Mutating a nanobody against a Fulvivirga DUF4262 domain-containing protein

Target, the DUF4262 domain-containing protein from Fulvivirga: MTSEEKIVSDIKSYGWHIISVFEGSESYQFSYTIGLYRTYNVPELVISGLPREISCSILSHIVEDIKSGKRVGANMKSADYIEGYSCYFGLVDKPKYAEYFGKALWYYNGDNFPMLQCVWPNSDNLFPWETKMVFNQDILFNN

Starting nanobody, numbered sequentially along the chain: QVQLQESGGGLVQPGGSLRLSCAASGTISRNDIMGWYRQAPGKERELVASIAGDDLISYAESVEGRFTISRDNVKNTLYLQMNSLKPEDTAMYYCRDYMRDSWGQGTQVTVSS

The two are predicted to dock like this:
Amino acid sequence: MTSEEKIVSDIKSYGWHIISVFEGSESYQFSYTIGLYRTYNVPELVISGLPREISCSILSHIVEDIKSGKRVGANMKSADYIEGYSCYFGLVDKPKYAEYFGKALWYYNGDNFPMLQCVWPNSDNLFPWETKMVFNQDILFNN
Amino acid sequence: QVQLQESGGGLVQPGGSLRLSCAASGTISRNDIMGWYRQAPGKERELVASIAGDDLISYAESVEGRFTISRDNVKNTLYLQMNSLKPEDTAMYYCRDYMRDSWGQGTQVTVSS
């Protein structure tokens, strides 16, 4: 079964699918969703810089909240997804799509879908733009 | 500022066991996302195991079933129990706290007859 066939199958069966991409020379590892926009009329989600299984767990929790009627949108913060820490949701810039989200571009036949990045903070609850601490997390929007 | 210090490495025969420790110089939240990495000479650093909270644990396929990650939040220490060691496990092992971008200095594990 091809990866494309699995994406389509998962979206039909479960409403959404997660892609995880290994760290490259120019990007940290990341995981993103495909299908949330089609199934629930909400943005897709991406997390950069965390291990695959942890990213998948966080994304799944966000999706369960969305299914229960909770709104997740741009410029929001939430302390629900990493205990003791606030995550920030930023709207991903469309120019980033070609480099990062090839399978989503394929599935939607273009870039006409929104993507939110779930940004995790440092131990002081500061985001990458609030500190000089080096984060191994790509930021896919201007803040 | 919290510092991380690995220990427990050494020379061991194939099939042997080692337990690595990563001690923190201060308090680390039990909710911090942490992991063990390794790097063999001439290779890229790779994630071996990770832990978030008490029950979200993952392993690289090459070590699953042989390695166990755990932590003691009272001692602020992360552990890696390594069993059934193979020569390909030879590497410098590093612990990491993602929320602090903190790395230890590493501890060498050498598996050789």

All structures and binding changes here were predicted by a computational model, not measured.

1. The first design put phenylalanine in place of the binder's Ile33 and asparagine in place of Met99. The prediction was that binding went sharply down. Ile33 had rested against target Leu50 and Ile54, and Met99 against target Tyr85, Trp120, Pro121 and Ser123. The mutant could not be placed reliably, so extra bulk and lost hydrophobic contact were only possible causes. The starting nanobody remained the baseline.

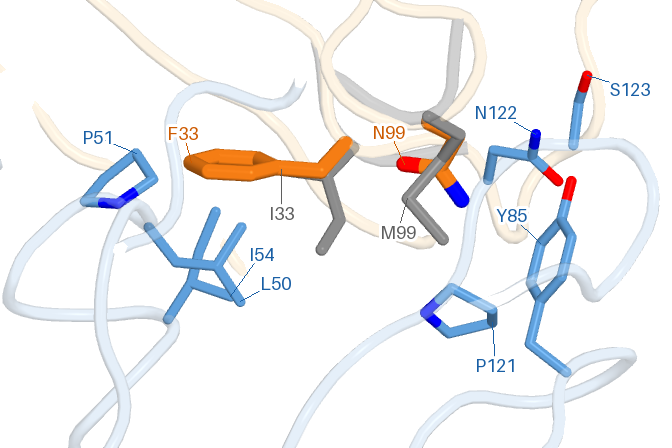
Asn99 and Phe33 laid onto the earlier pose near target Leu50, Ile54 and Tyr85, with old side chains gray, new ones orange and target residues blue. These views use one predicted model apiece and draw its polar contacts as dashes; the text counts only contacts that most of the models share.

2. The binder with valine in place of Ile51 and phenylalanine in place of Leu56, both in CDR2, was predicted to underperform the baseline by far. Position 51 grazed target Ile54 either way. Leu56 had touched target Ile54 and Ser57, but the ring kept only Ser57, suggesting that leucine fitted better.

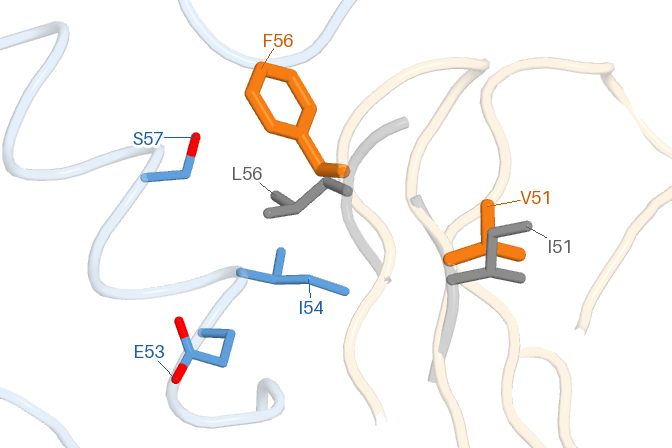
Phe56 and Val51 with target Glu53, Ile54 and Ser57.

3. With lysine in place of Arg30, tyrosine in place of Ser50 and isoleucine in place of Leu56, the computed outcome for target engagement was a large loss. Arg30 had formed a salt bridge with target Glu83, and Ser50 had lain against target Pro51. Tyrosine may have crowded that spot, but no dependable binding mode emerged to show it.

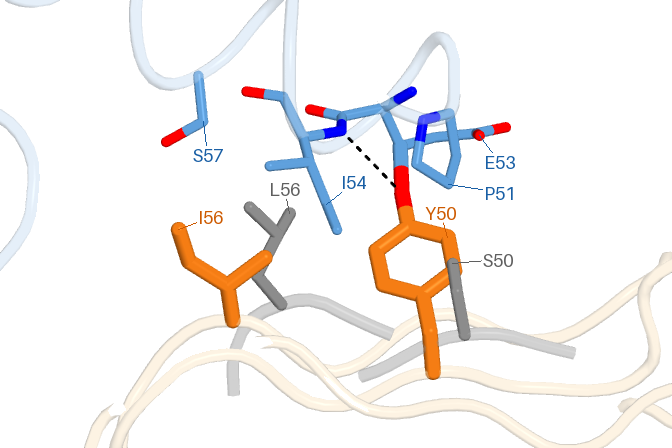
Tyr50 and Ile56 with target Pro51, Glu53, Ile54 and Ser57.

4. For tyrosine in place of Asn31, in CDR1, the model's call was that binding stayed flat. Asparagine had hydrogen-bonded to the backbone of target Glu83, whereas the ring spread across target Glu83, Gly84 and Tyr85. Broader contact seemingly offset the lost bond, and the mutation was not kept.

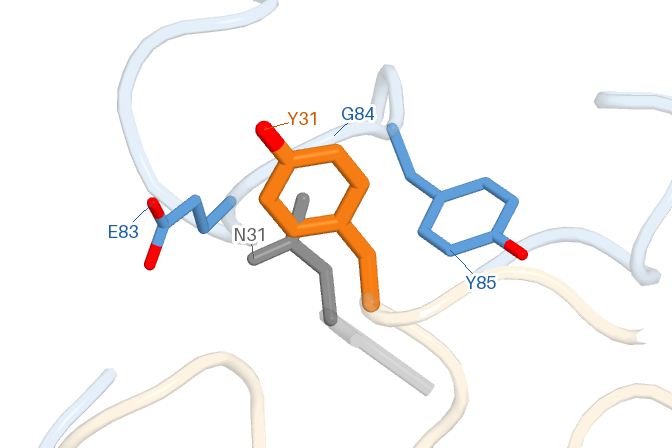
Tyr31 with target Glu83, Gly84 and Tyr85.

5. The binder with leucine in place of Ser29 and lysine in place of Asp54 was predicted to outbind the baseline. Position 29 still only brushed target Tyr85. Asp54 had made no lasting contact, but lysine lay against target Glu83, formed a salt bridge with it and added a hydrogen bond from its own backbone. That pairing was the likelier cause, though it was not tested alone. Some contacts elsewhere were lost, including the bond from binder Ser58 to target Glu53. Both mutations entered the baseline.

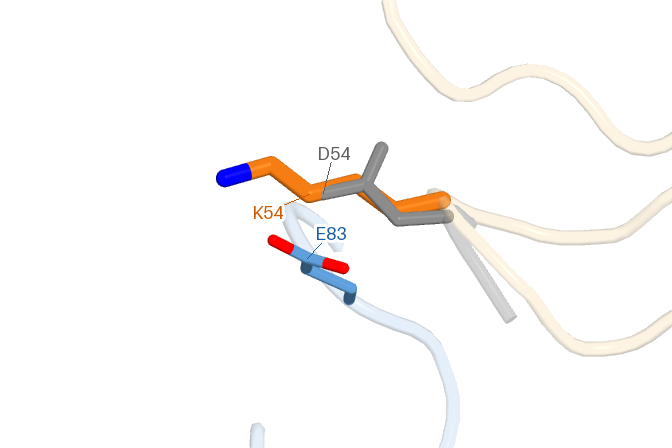
Lys54 with target Glu83, the old binder laid onto the new pose.

6. The modelled outcome of glycine in place of Met99, in CDR3, was a large loss of engagement. Methionine had nestled against target Tyr85 and the loop from Trp120 to Ser123, with a backbone-to-backbone hydrogen bond to Ser123. Glycine, flexible and without a side chain, hardly reached that loop and lost the bond. Binder Leu56 also lost its contacts.

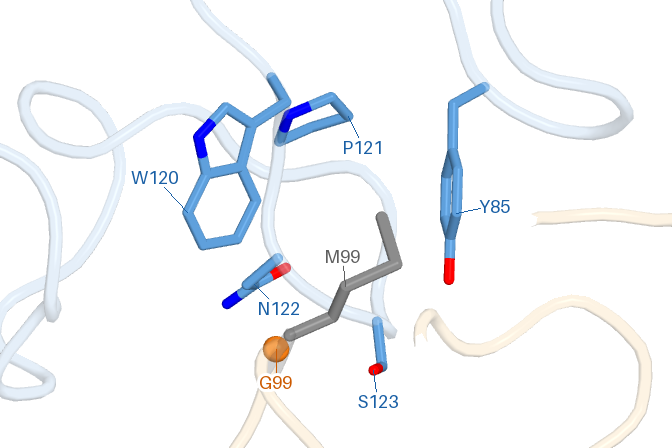
Gly99 with target Tyr85 and Trp120 through Ser123.

7. For histidine in place of Gly53 and tryptophan in place of Arg100, predicted binding was far down. Tryptophan kept the hydrogen bond to target Ser123 and added contact with target Asp124 and Met133, while position 53 still skimmed target Glu83. Binder Lys54 no longer lay against Glu83, but the contacts did not readily explain so large a drop.

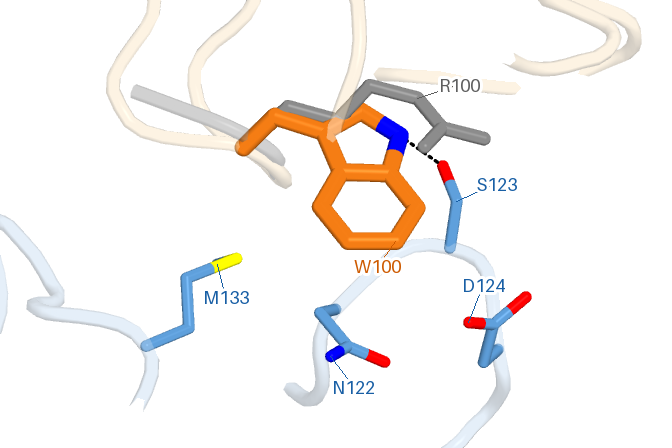
Trp100 with target Ser123, Asp124 and Met133.

8. The binder with serine in place of Asp32 underperformed the baseline in the prediction. Aspartate had hydrogen-bonded to target Tyr85, which serine scarcely touched. A carboxylate is a good acceptor for a tyrosine hydroxyl, and the shorter, neutral serine was probably a poor substitute.

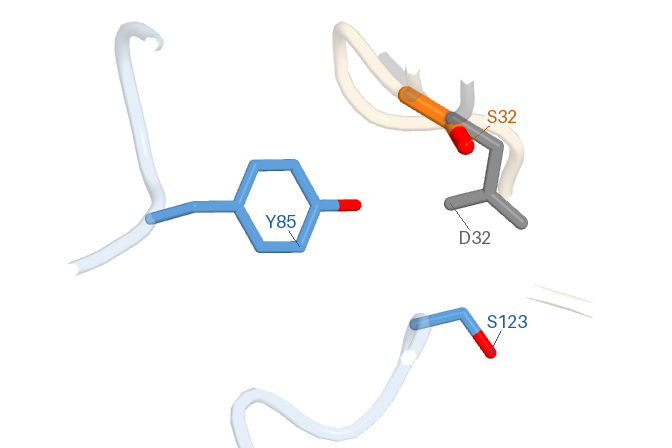
Ser32 with target Tyr85 and Ser123.

9. With serine in place of Ala52, glutamate in place of Lys54 and phenylalanine in place of Met99, the computed outcome was a large loss. Ser52 still met target Ile54, but glutamate replaced the salt bridge to target Glu83 with a close pair of negative charges. Phe99 gained target Ile82 while giving up Pro121 and Asn122. Repulsion and a poorer fit to the loop could both have contributed.

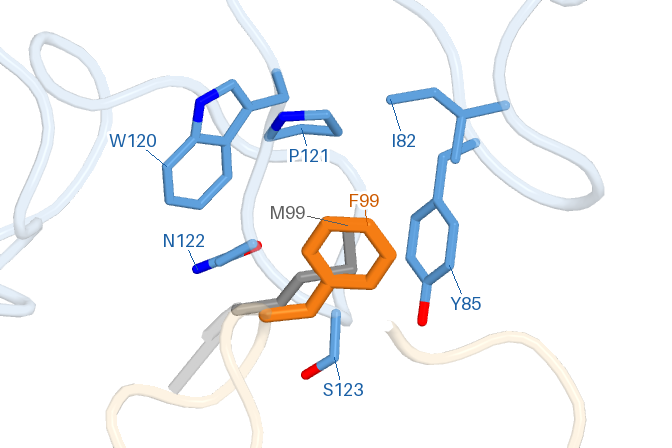
Phe99 with target Ile82, Tyr85 and Trp120 through Ser123.

10. The model's call for phenylalanine in place of Tyr98 was that binding went down. The ring stayed on target Pro51 but left Leu50, and binder Ile33 lost target Ile82. Only a hydroxyl had been removed, so that group may have helped to seat the ring.

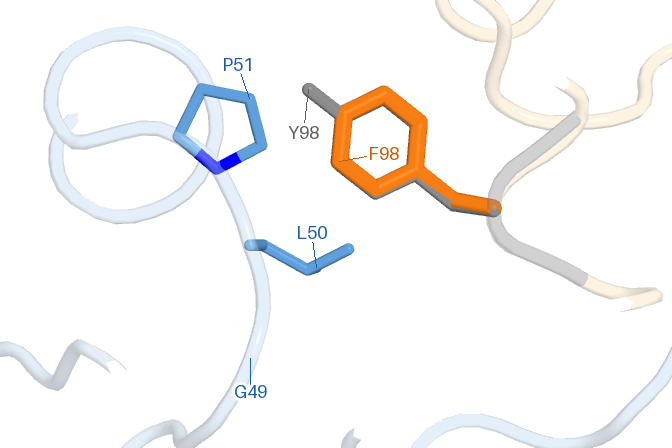
Phe98 with target Gly49, Leu50 and Pro51.

11. The binder with tyrosine in place of Asp32 and glutamine in place of Tyr98 was expected to fall far short of the baseline. Its position on the target was uncertain. Removing both the carboxylate that bonded to target Tyr85 and the ring that covered target Leu50 and Pro51 plausibly cost two supports at once.

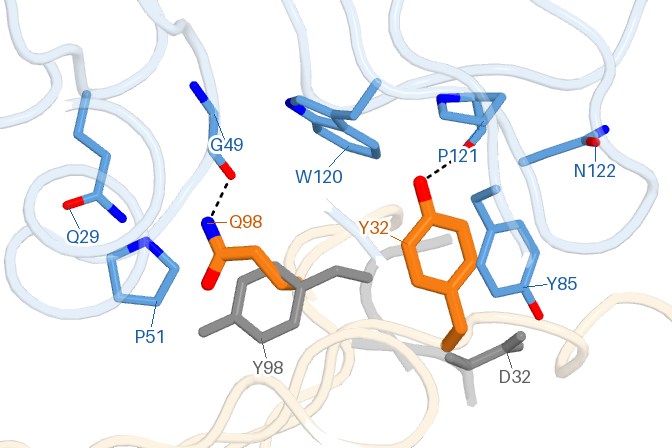
Gln98 and Tyr32 with target Pro51, Tyr85 and Trp120.

12. The predicted outcome of aspartate in place of Lys54 and leucine in place of Met99 was a large loss of engagement. No trustworthy complex emerged. The design gave up the positive partner for target Glu83 and put a branched side chain where methionine had met the target's Trp120 loop, and either could have mattered.

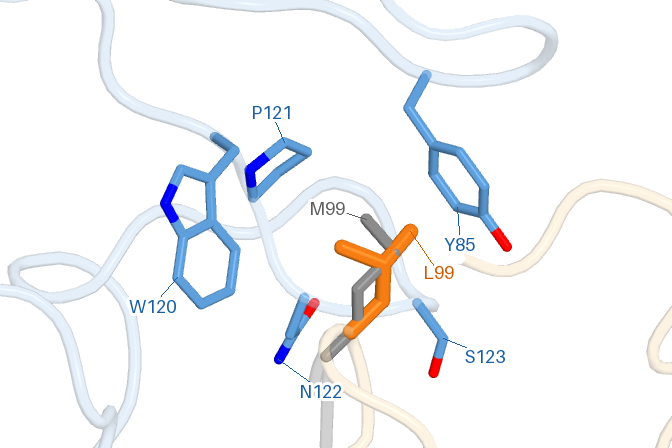
Leu99 with target Tyr85 and Trp120 through Ser123.

13. For isoleucine in place of Asn31, asparagine in place of Leu56 and serine in place of Arg100, computed binding was steeply down. Asn31 had made only light contact, but Leu56 had covered target Ile54 and Arg100 had hydrogen-bonded to target Ser123. A polar amide may have suited Ile54 poorly, though the new contacts could not be established.

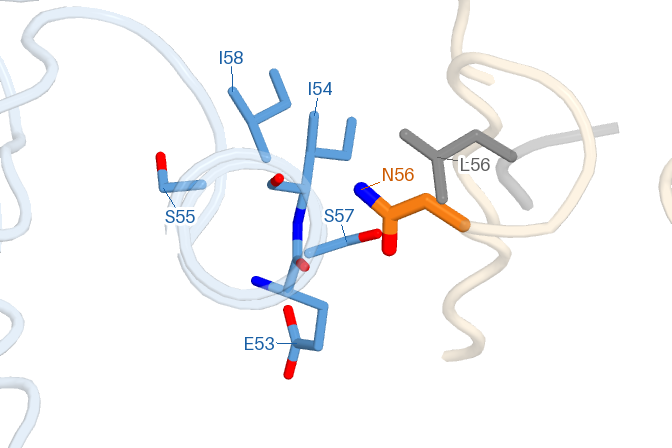
Asn56 with target Glu53, Ile54 and Ser57.

14. The binder with tyrosine in place of Asn31, threonine in place of Asp55 and tyrosine in place of Arg96 outbound the baseline in the model. Tyr31 settled against target Glu83, and position 55 still had no stable contact. Tyr96 hydrogen-bonded to target Asn136, which arginine had only grazed. Since Tyr31 alone had been neutral on an earlier baseline, this bond was a plausible but unproven source of the gain. All three mutations were carried forward.

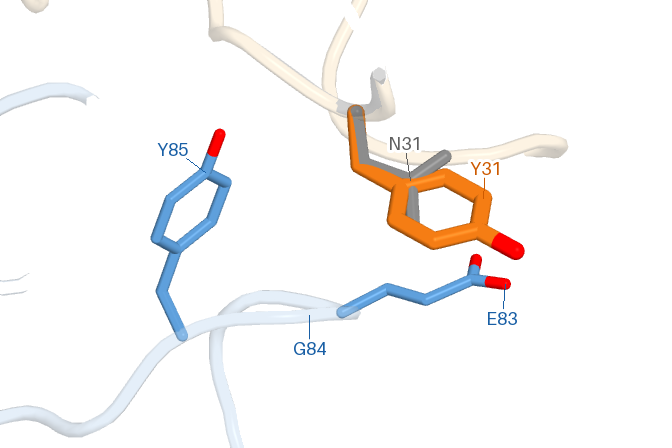
Tyr31 beside target Glu83, Gly84 and Tyr85.

15. With asparagine in place of Asp32 and leucine in place of Ala52, the modelled outcome was a large loss. Asn32 kept the bond to target Tyr85, and Leu52 still met target Ile54. However, binder Arg30 lost target Gly84 and Tyr85, and binder Ile33 lost target Ile82. The added bulk or missing charge may have shifted CDR1.

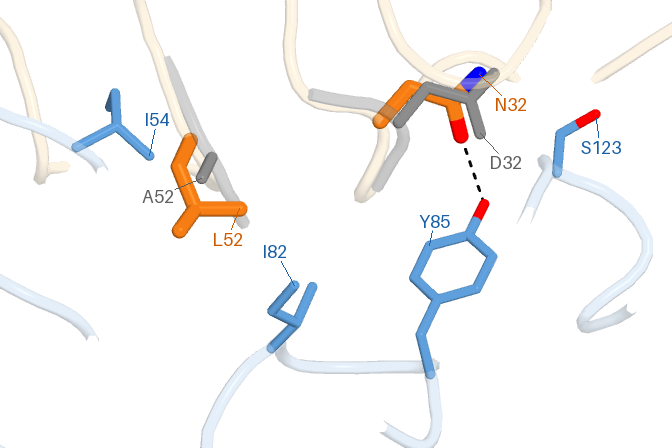
Leu52 and Asn32 with target Ile54, Ile82 and Tyr85.

16. For asparagine in place of Asp101, in CDR3, the prediction was that binding went up. Both side chains hydrogen-bonded to target Asn136, but asparagine exchanged contact with target Phe135 for a hydrogen bond to the backbone of target Val134. An amide can donate to a backbone carbonyl, as a carboxylate cannot, which likely explained the gain. The mutation joined the baseline.

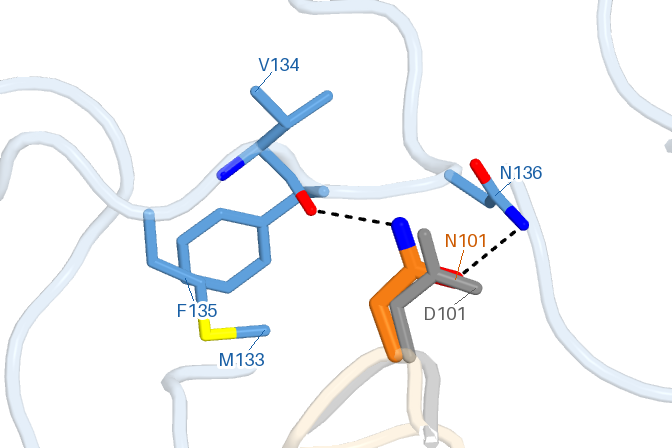
Asn101 with target Met133 through Asn136.

17. The binder with asparagine in place of Tyr31, arginine in place of Tyr96 and leucine in place of Met99 was predicted to trail the baseline by far. Position 31 lost target Gly84 and Tyr85, position 96 lost its bond to target Asn136, and position 99 lost target Pro121. Any of these could have contributed.

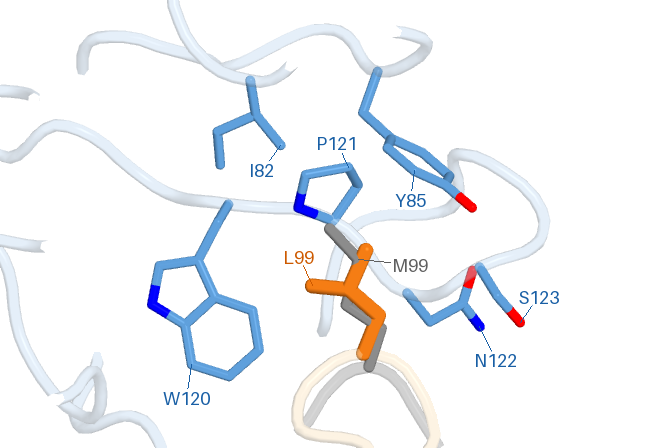
Leu99 with target Ile82, Tyr85 and Trp120 through Ser123.

Design 16 was the best overall, with predicted binding far better than the start. It carried Leu29, Tyr31, Lys54, Thr55, Tyr96 and Asn101.

Final sequence: QVQLQESGGGLVQPGGSLRLSCAASGTILRYDIMGWYRQAPGKERELVASIAGKTLISYAESVEGRFTISRDNVKNTLYLQMNSLKPEDTAMYYCYDYMRNSWGQGTQVTVSS

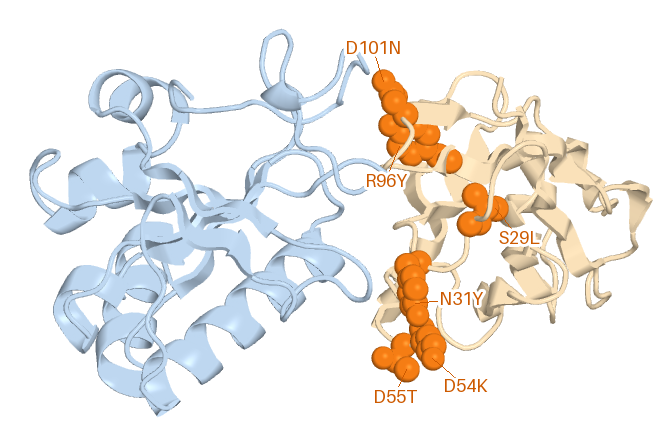
The final complex, with the target pale blue, the binder pale orange and side chains that differ from the start as orange spheres.

For this target, the predictions favored a CDR3 with methionine at 99 against target Tyr85 and the Trp120 loop, tyrosine at 98 over target Leu50 and Pro51, and neutral hydrogen-bonding side chains at 96 and 101 near target Asn136. In CDR1 and CDR2 they favored aspartate at 32 for target Tyr85 and lysine at 54 beside target Glu83, although the final model kept the lysine's contact and backbone bond without the salt bridge. Aliphatic Ile33, Ala52 and Leu56 together covered target Leu50, Ile54 and Ile82.

The predictions disfavored removing the side chain at binder position 99, shortening it at 32 or dropping the hydroxyl at 98. On the weaker evidence of combined mutations, they also disfavored an acid at 54, other replacements for Met99, and bulkier residues at 33, 50, 52 and 56.